User: How does this antibody Fv sit on its target, a Cyanovirin-N domain-containing protein from Aspergillaceae?

Target: MAFHKSSQNITLKDNHILTGNCRTRKNAWLYSEIDLNKYLGNVNGKFHWGDNSFTKSASQVHLALEGGEGRPMLHAQLNDRHGGVQSASVDLGESIRNEGGELVFRPVGS

Starting design: VH: QVQLVQSGAEVKKPGASVKVSCKAFGYTSFSYLLHWVRQAPGQGLEWVGWINMQDPNTNYAQKFQGRVTMTRDTSISTAYMELSRLRSDDTAVYYCARVRNTEPPLGIWGQGTMVTVSS VL: DIQMTQSPSSVSASVGDRVTIACRASESIEKYVNWYQQRPGKAPQLLIYAASTLESGVPSRFSGSGSGTDFTLTINSLQPEDFATYYCQQSDTERDTFGGGTKLEIK

The two are predicted to dock like this:
Amino acid sequence: MAFHKSSQNITLKDNHILTGNCRTRKNAWLYSEIDLNKYLGNVNGKFHWGDNSFTKSASQVHLALEGGEGRPMLHAQLNDRHGGVQSASVDLGESIRNEGGELVFRPVGS
Amino acid sequence: QVQLVQSGAEVKKPGASVKVSCKAFGYTSFSYLLHWVRQAPGQGLEWVGWINMQDPNTNYAQKFQGRVTMTRDTSISTAYMELSRLRSDDTAVYYCARVRNTEPPLGIWGQGTMVTVSS
Amino acid sequence: DIQMTQSPSSVSASVGDRVTIACRASESIEKYVNWYQQRPGKAPQLLIYAASTLESGVPSRFSGSGSGTDFTLTINSLQPEDFATYYCQQSDTERDTFGGGTKLEIK
Repeated sequence: MAFHKSSQNITLKDNHILTGNCRTRKNAWLYSEIDLNKYLGNVNGKFHWGDNSFTKSASQVHLALEGGEGRPMLHAQLNDRHGGVQSASVDLGESIRNEGGELVFRPVGS
Repeated sequence: QVQLVQSGAEVKKPGASVKVSCKAFGYTSFSYLLHWVRQAPGQGLEWVGWINMQDPNTNYAQKFQGRVTMTRDTSISTAYMELSRLRSDDTAVYYCARVRNTEPPLGIWGQGTMVTVSS
Repeated sequence: DIQMTQSPSSVSASVGDRVTIACRASESIEKYVNWYQQRPGKAPQLLIYAASTLESGVPSRFSGSGSGTDFTLTINSLQPEDFATYYCQQSDTERDTFGGGTKLEIK
């Protein structure tokens, strides 16, 4: 299940810490944080899962809950290889899951 | 290191109440469920209930509904279990245990509190 | 509430033996079974969670298997320190349930 469907108060702290109150299997709500800098990087102006430290080459970082389903989209201006800047976004639901009230990284195909 | 330290042994008469405390050390977050489990002498483990330390909702085993109350005081990192209308078959060691039911569980248990109910 | 039936209630074995302990749930609980070891006079300690995942620091001679309703704990090459009581527990529902326990005695 995508984490935004089982989590409340989804926010971004300090440009890289995803937070929320996440539902457990016990139907309780627990605060959880995950540091996106451990799992998300910048490759030539695009977000890339499995890398790290995307904020080192990013500006204007923000989280938006988009569409009718409130998809958790991370936006930033990412430096590219050529001294330029690219507008980039990624759906955090691609690789972030709520597992029992804890936000965890699960790469696609793992 | 996270530790759970419980209050000392209690001797009670039938019909009284007992309140056991469980203080957490080495952990600064309250984002977990604290479980209470008891064990009568020579018997197996019996789940009593849990309290959410962050937002103090509770869930109790059916046999304890109406007799157990679980509370917490986050200012001193302490959970409490109160059992009322005691009877002799409530004689047991009462454990608190921190199981983050959010997997993987962290299997941290208190040392246990012996509660003896005798006339 | 879900009943957890644990068997055998006791087993006698020698150091080096392989011991298998069974736990059956009254309803499917997928993989949400945990196993605990309790030495005499001590609090229980988590061994295995999610049916088969070893808790950190647990020796590899312990293993768990199963899903749905039938689960097992296996101890390969039994050691003297494994003399204890073992409990299964379901954590699938809002209310947890323990099995009745298996006392492992060393011959």

Advisor: The structures, and every gain, loss or tie in binding, are computed rather than measured. Numbering runs sequentially along each chain.

The Fv gathers around two basic target loop residues. Target R25 meets light Y32 and forms a salt bridge with light D92. Target K26 pairs with light D96 and lies against heavy L33, heavy W50 and light E94. Heavy N52 and Q54 hydrogen-bond to a target strand's backbone, while CDR-H3 reaches target G100 and G101.

User: Would heavy R100Q with light E94K be a step backward?

Advisor: Yes, predicted binding worsens sharply. Heavy R100 only grazes target E102, while light E94, in CDR-L3, rests against target K26 and N27. A lysine there may repel K26, but this candidate has no reliable pose, and either mutation could be responsible.

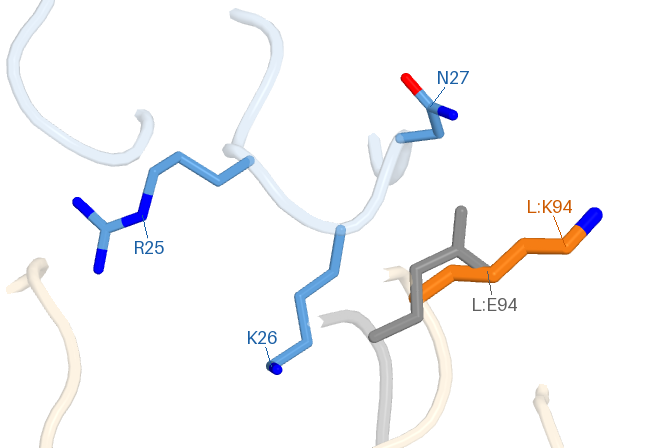
Light E94K near target R25, K26 and N27, with the old side chain gray, the new one orange and the target blue. These views use one predicted model apiece and draw its polar contacts as dashes; the discussion ignores those that don't recur across predictions.

User: Is binding lower or higher after heavy Q54K?

Advisor: Lower, by prediction. This CDR-H2 glutamine hydrogen-bonds to target N21 and the Y31 backbone, and touches L30. Lysine cannot be placed confidently; it may lack the amide's useful ability to both donate and accept hydrogen bonds.

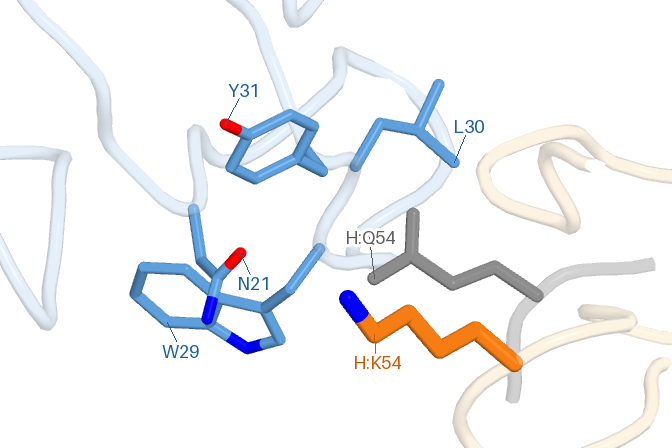
Heavy Q54K with target N21, L30 and Y31.

User: Up, down or flat: how does light Y32T affect binding?

Advisor: Down, in the model. The CDR-L1 tyrosine lies against target R25. Threonine's placement is uncertain, but it is probably too small to replace that ring.

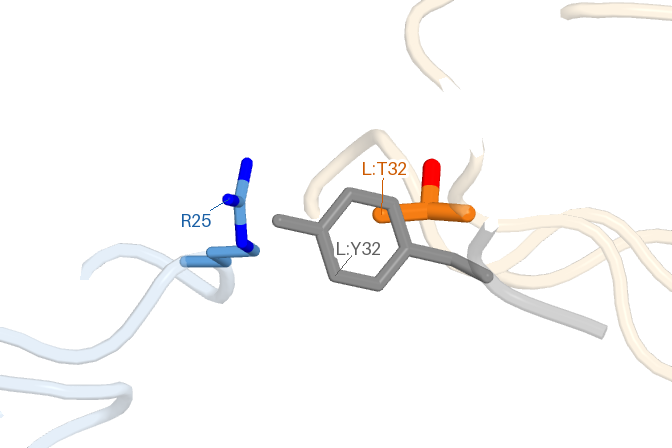
Light Y32T beside target R25.

User: Heavy Q54N with heavy T102Q: good idea or bad?

Advisor: Neither, really. Predicted binding holds steady. Heavy N54 keeps the bond to target Y31's backbone and leans on that residue, but loses N21 and L30. Heavy Q102 trades target T24, G100 and G101, including a backbone hydrogen bond, for E102. The start remains the working design.

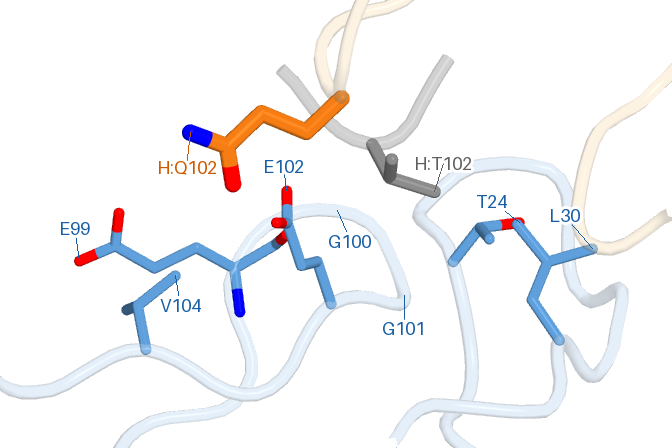
Heavy T102Q with target T24, G100, G101 and E102.

User: Tell me whether heavy R100S affects binding.

Advisor: It seems to: predicted binding weakens. This CDR-H3 arginine hardly reaches target E102, and the candidate has no dependable pose, so the contacts leave the loss unexplained.

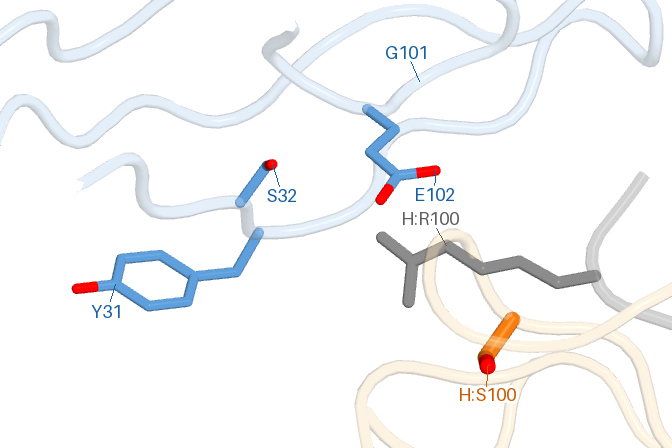
Heavy R100S laid onto the earlier pose, near target G101 and E102.

User: Would heavy T102R be a step backward?

Advisor: No, a predicted step forward. Threonine touches target T24, G100 and G101, bonding to the G100 backbone. Arginine instead lies along target L30, G101 and E102 and hydrogen-bonds to the backbones of Y31 and G101. Its length and multiple donors plausibly suit exposed carbonyls there. This becomes the working design.

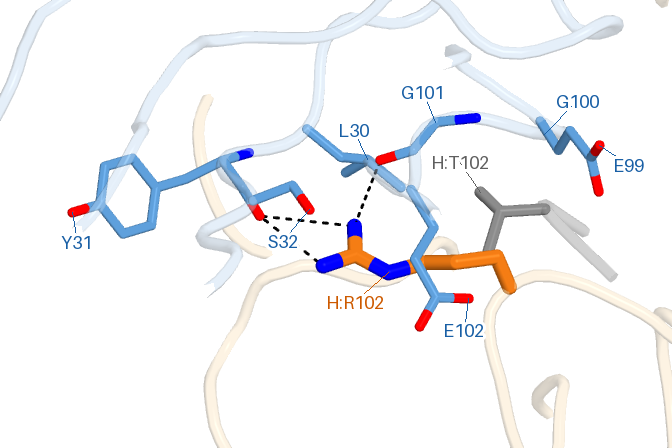
Heavy T102R with target L30, Y31, G101 and E102.

User: Is binding lower or higher after light T93Y with light E94H?

Advisor: Much lower, as computed. Light T93 bonds to target K26 through its own backbone, and light E94 contacts K26 and N27. Added bulk or lost negative charge could hurt, though no trustworthy pose shows which.

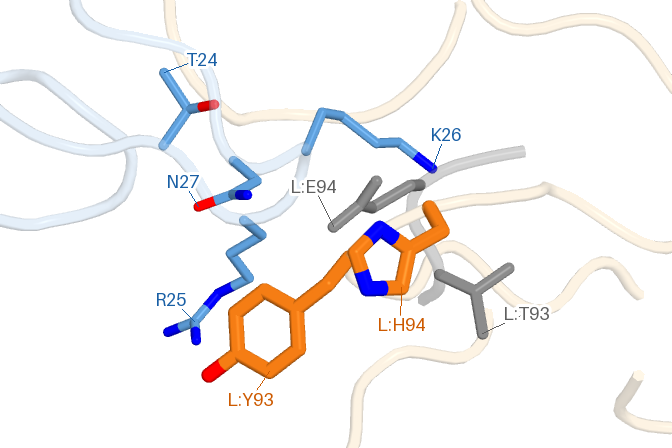
Light T93Y and E94H near target R25, K26 and N27.

User: Up, down or flat for heavy D55T with light Y32R?

Advisor: Down, by prediction. Heavy D55 has no lasting target contact, whereas light Y32 now both touches and hydrogen-bonds to target R25. Facing arginines may repel, but the pose is unresolved and the two effects are not separated.

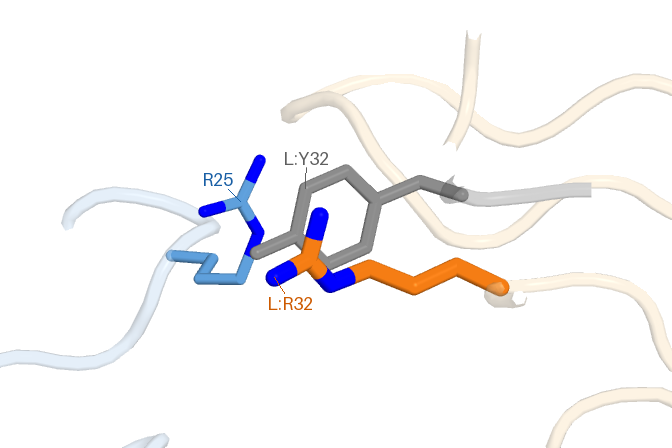
Light Y32R beside target R25.

User: Heavy D55T with light D92Y: good idea or bad?

Advisor: Bad idea; expected binding drops steeply, with no clear pose. Tyrosine cannot keep light D92's salt bridge to target R25. That seems the likelier cause, although heavy D55T is never assessed alone.

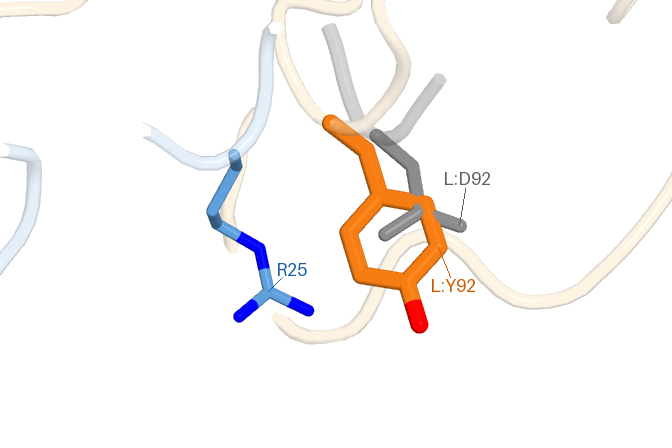
Light D92Y beside target R25.

User: Tell me whether light T93Q affects binding.

Advisor: It doesn't appear to, in the model. The hydrogen bond to target K26 survives, presumably because it comes from the light chain's backbone. The working design keeps threonine.

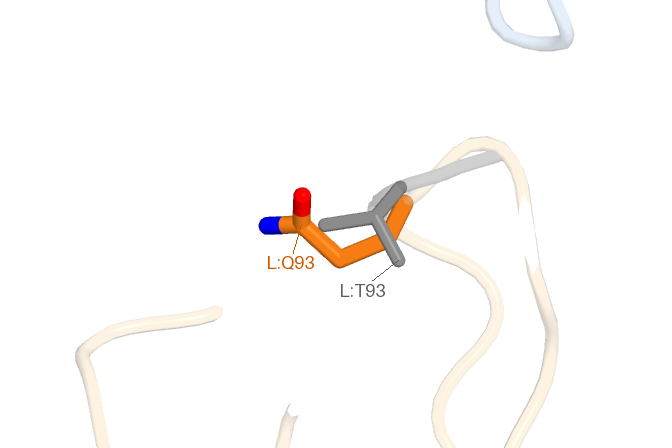
Light T93Q, with no target residue close enough to draw.

User: Would heavy E103Q with light E94D be a step backward?

Advisor: Yes, a large predicted one. Heavy E103 only brushes target R25 and G100, but neutralizing it may weaken attraction to the basic loop. Light D94 keeps its charge yet might fall short of target K26 and N27. Without a credible pose, both explanations stay open.

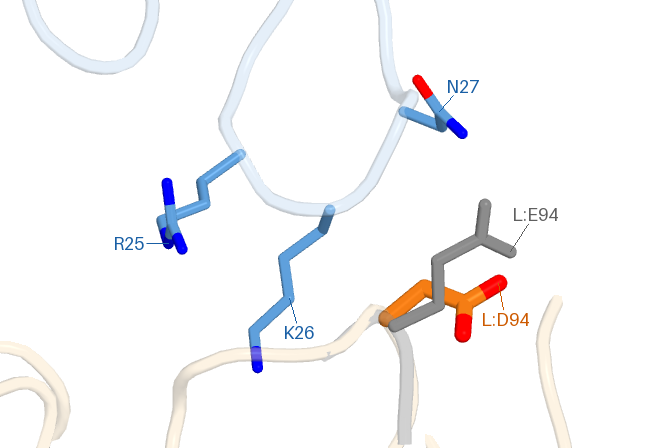
Light E94D near target R25, K26 and N27.

User: Is binding lower or higher after heavy W50Q with light Y32W?

Advisor: Far lower, by prediction, and the geometry is uncertain. Heavy W50, in CDR-H2, offers target K26 and A28 a broad ring that glutamine lacks. Light Y32W adds bulk and removes a hydroxyl beside target R25. Either could disturb the fit.

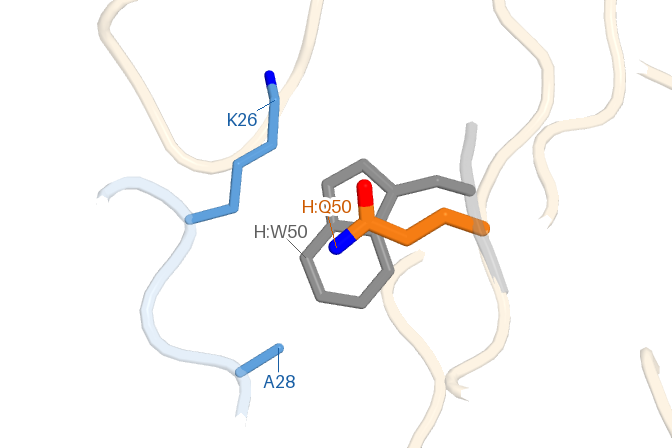
Heavy W50Q with target K26 and A28.

User: Up, down or flat for heavy V99E with heavy N101R?

Advisor: Up, by a large predicted margin. Neither original CDR-H3 residue holds a steady target contact. Heavy E99 now forms a salt bridge with target K26, while heavy R101 lies against target L30 and G101 and bonds to the Y31 and G101 backbones.

Heavy R102 gives up those bonds and the L30 contact, gaining a salt bridge to target E99, though it also nears the like-charged target R106. The gain may reflect this whole rearrangement, so neither mutation gets sole credit. Both join the working design.

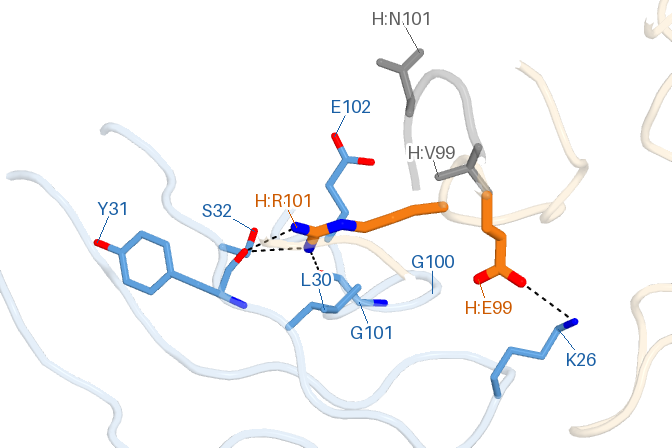
Heavy V99E and N101R with target K26, L30, Y31 and G101, the old binder laid onto the new pose.

User: Heavy L33Q with light E94Y: good idea or bad?

Advisor: Bad idea; modelled binding falls heavily. Heavy L33, in CDR-H1, sits against target K26 and A28, and light E94 against K26 and N27. No convincing pose emerges, but losing both a hydrophobic surface and an acid plausibly spoils K26's surroundings.

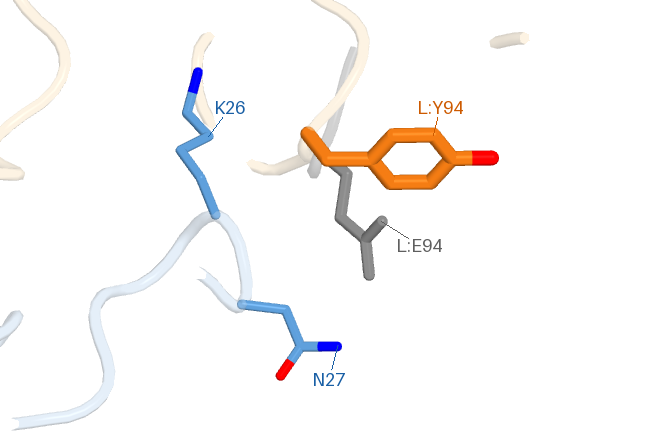
Light E94Y laid onto the earlier pose, beside target K26 and N27.

User: Tell me whether light T93S affects binding.

Advisor: It doesn't appear to; predicted binding is about the same. Threonine now only skims target K26, as does serine, so the methyl group seems dispensable. The working design is unchanged.

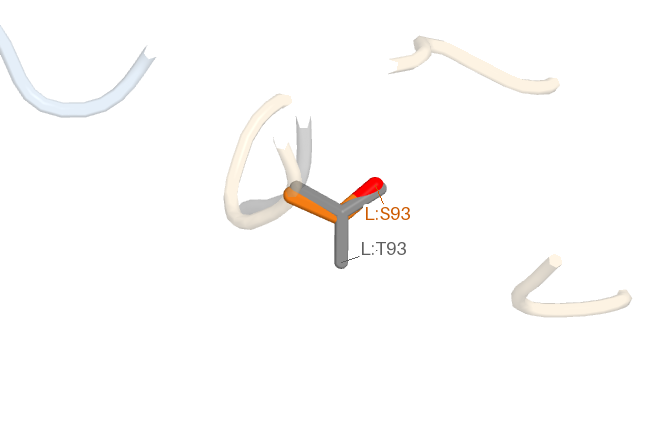
Light T93S, with no target residue within drawing range.

User: Which design ranks best overall?

Advisor: The one carrying heavy V99E, N101R and T102R: VH: QVQLVQSGAEVKKPGASVKVSCKAFGYTSFSYLLHWVRQAPGQGLEWVGWINMQDPNTNYAQKFQGRVTMTRDTSISTAYMELSRLRSDDTAVYYCARERRREPPLGIWGQGTMVTVSS VL: DIQMTQSPSSVSASVGDRVTIACRASESIEKYVNWYQQRPGKAPQLLIYAASTLESGVPSRFSGSGSGTDFTLTINSLQPEDFATYYCQQSDTERDTFGGGTKLEIK

It is predicted to bind far better than the start, with moderate confidence in its interface.

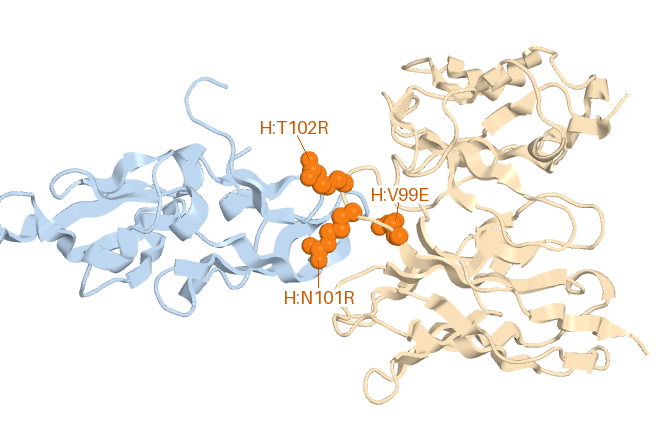
The final complex, target pale blue and binder pale orange, with heavy V99E, N101R and T102R as orange spheres.

User: What does this target want from a binder?

Advisor: The predictions favor acids and close packing around its basic loop. Target R25 takes light D92 and Y32. Target K26 takes salt bridges from light D96 and heavy E99, with heavy L33, heavy W50 and light E94 alongside.

They also favor amides at heavy 52 and 54 for the target strand's backbone, an arginine at heavy 101 for the backbone of target Y31 and G101, and another at heavy 102 for target E99 and E102. Light 93 tolerates glutamine or serine.

They argue against lysine at heavy 54, threonine at light 32 and serine at heavy 100, despite that position's faint contact. Replacing light D92, light E94, heavy L33 or heavy W50 also looks risky, though that evidence comes entirely from paired mutations.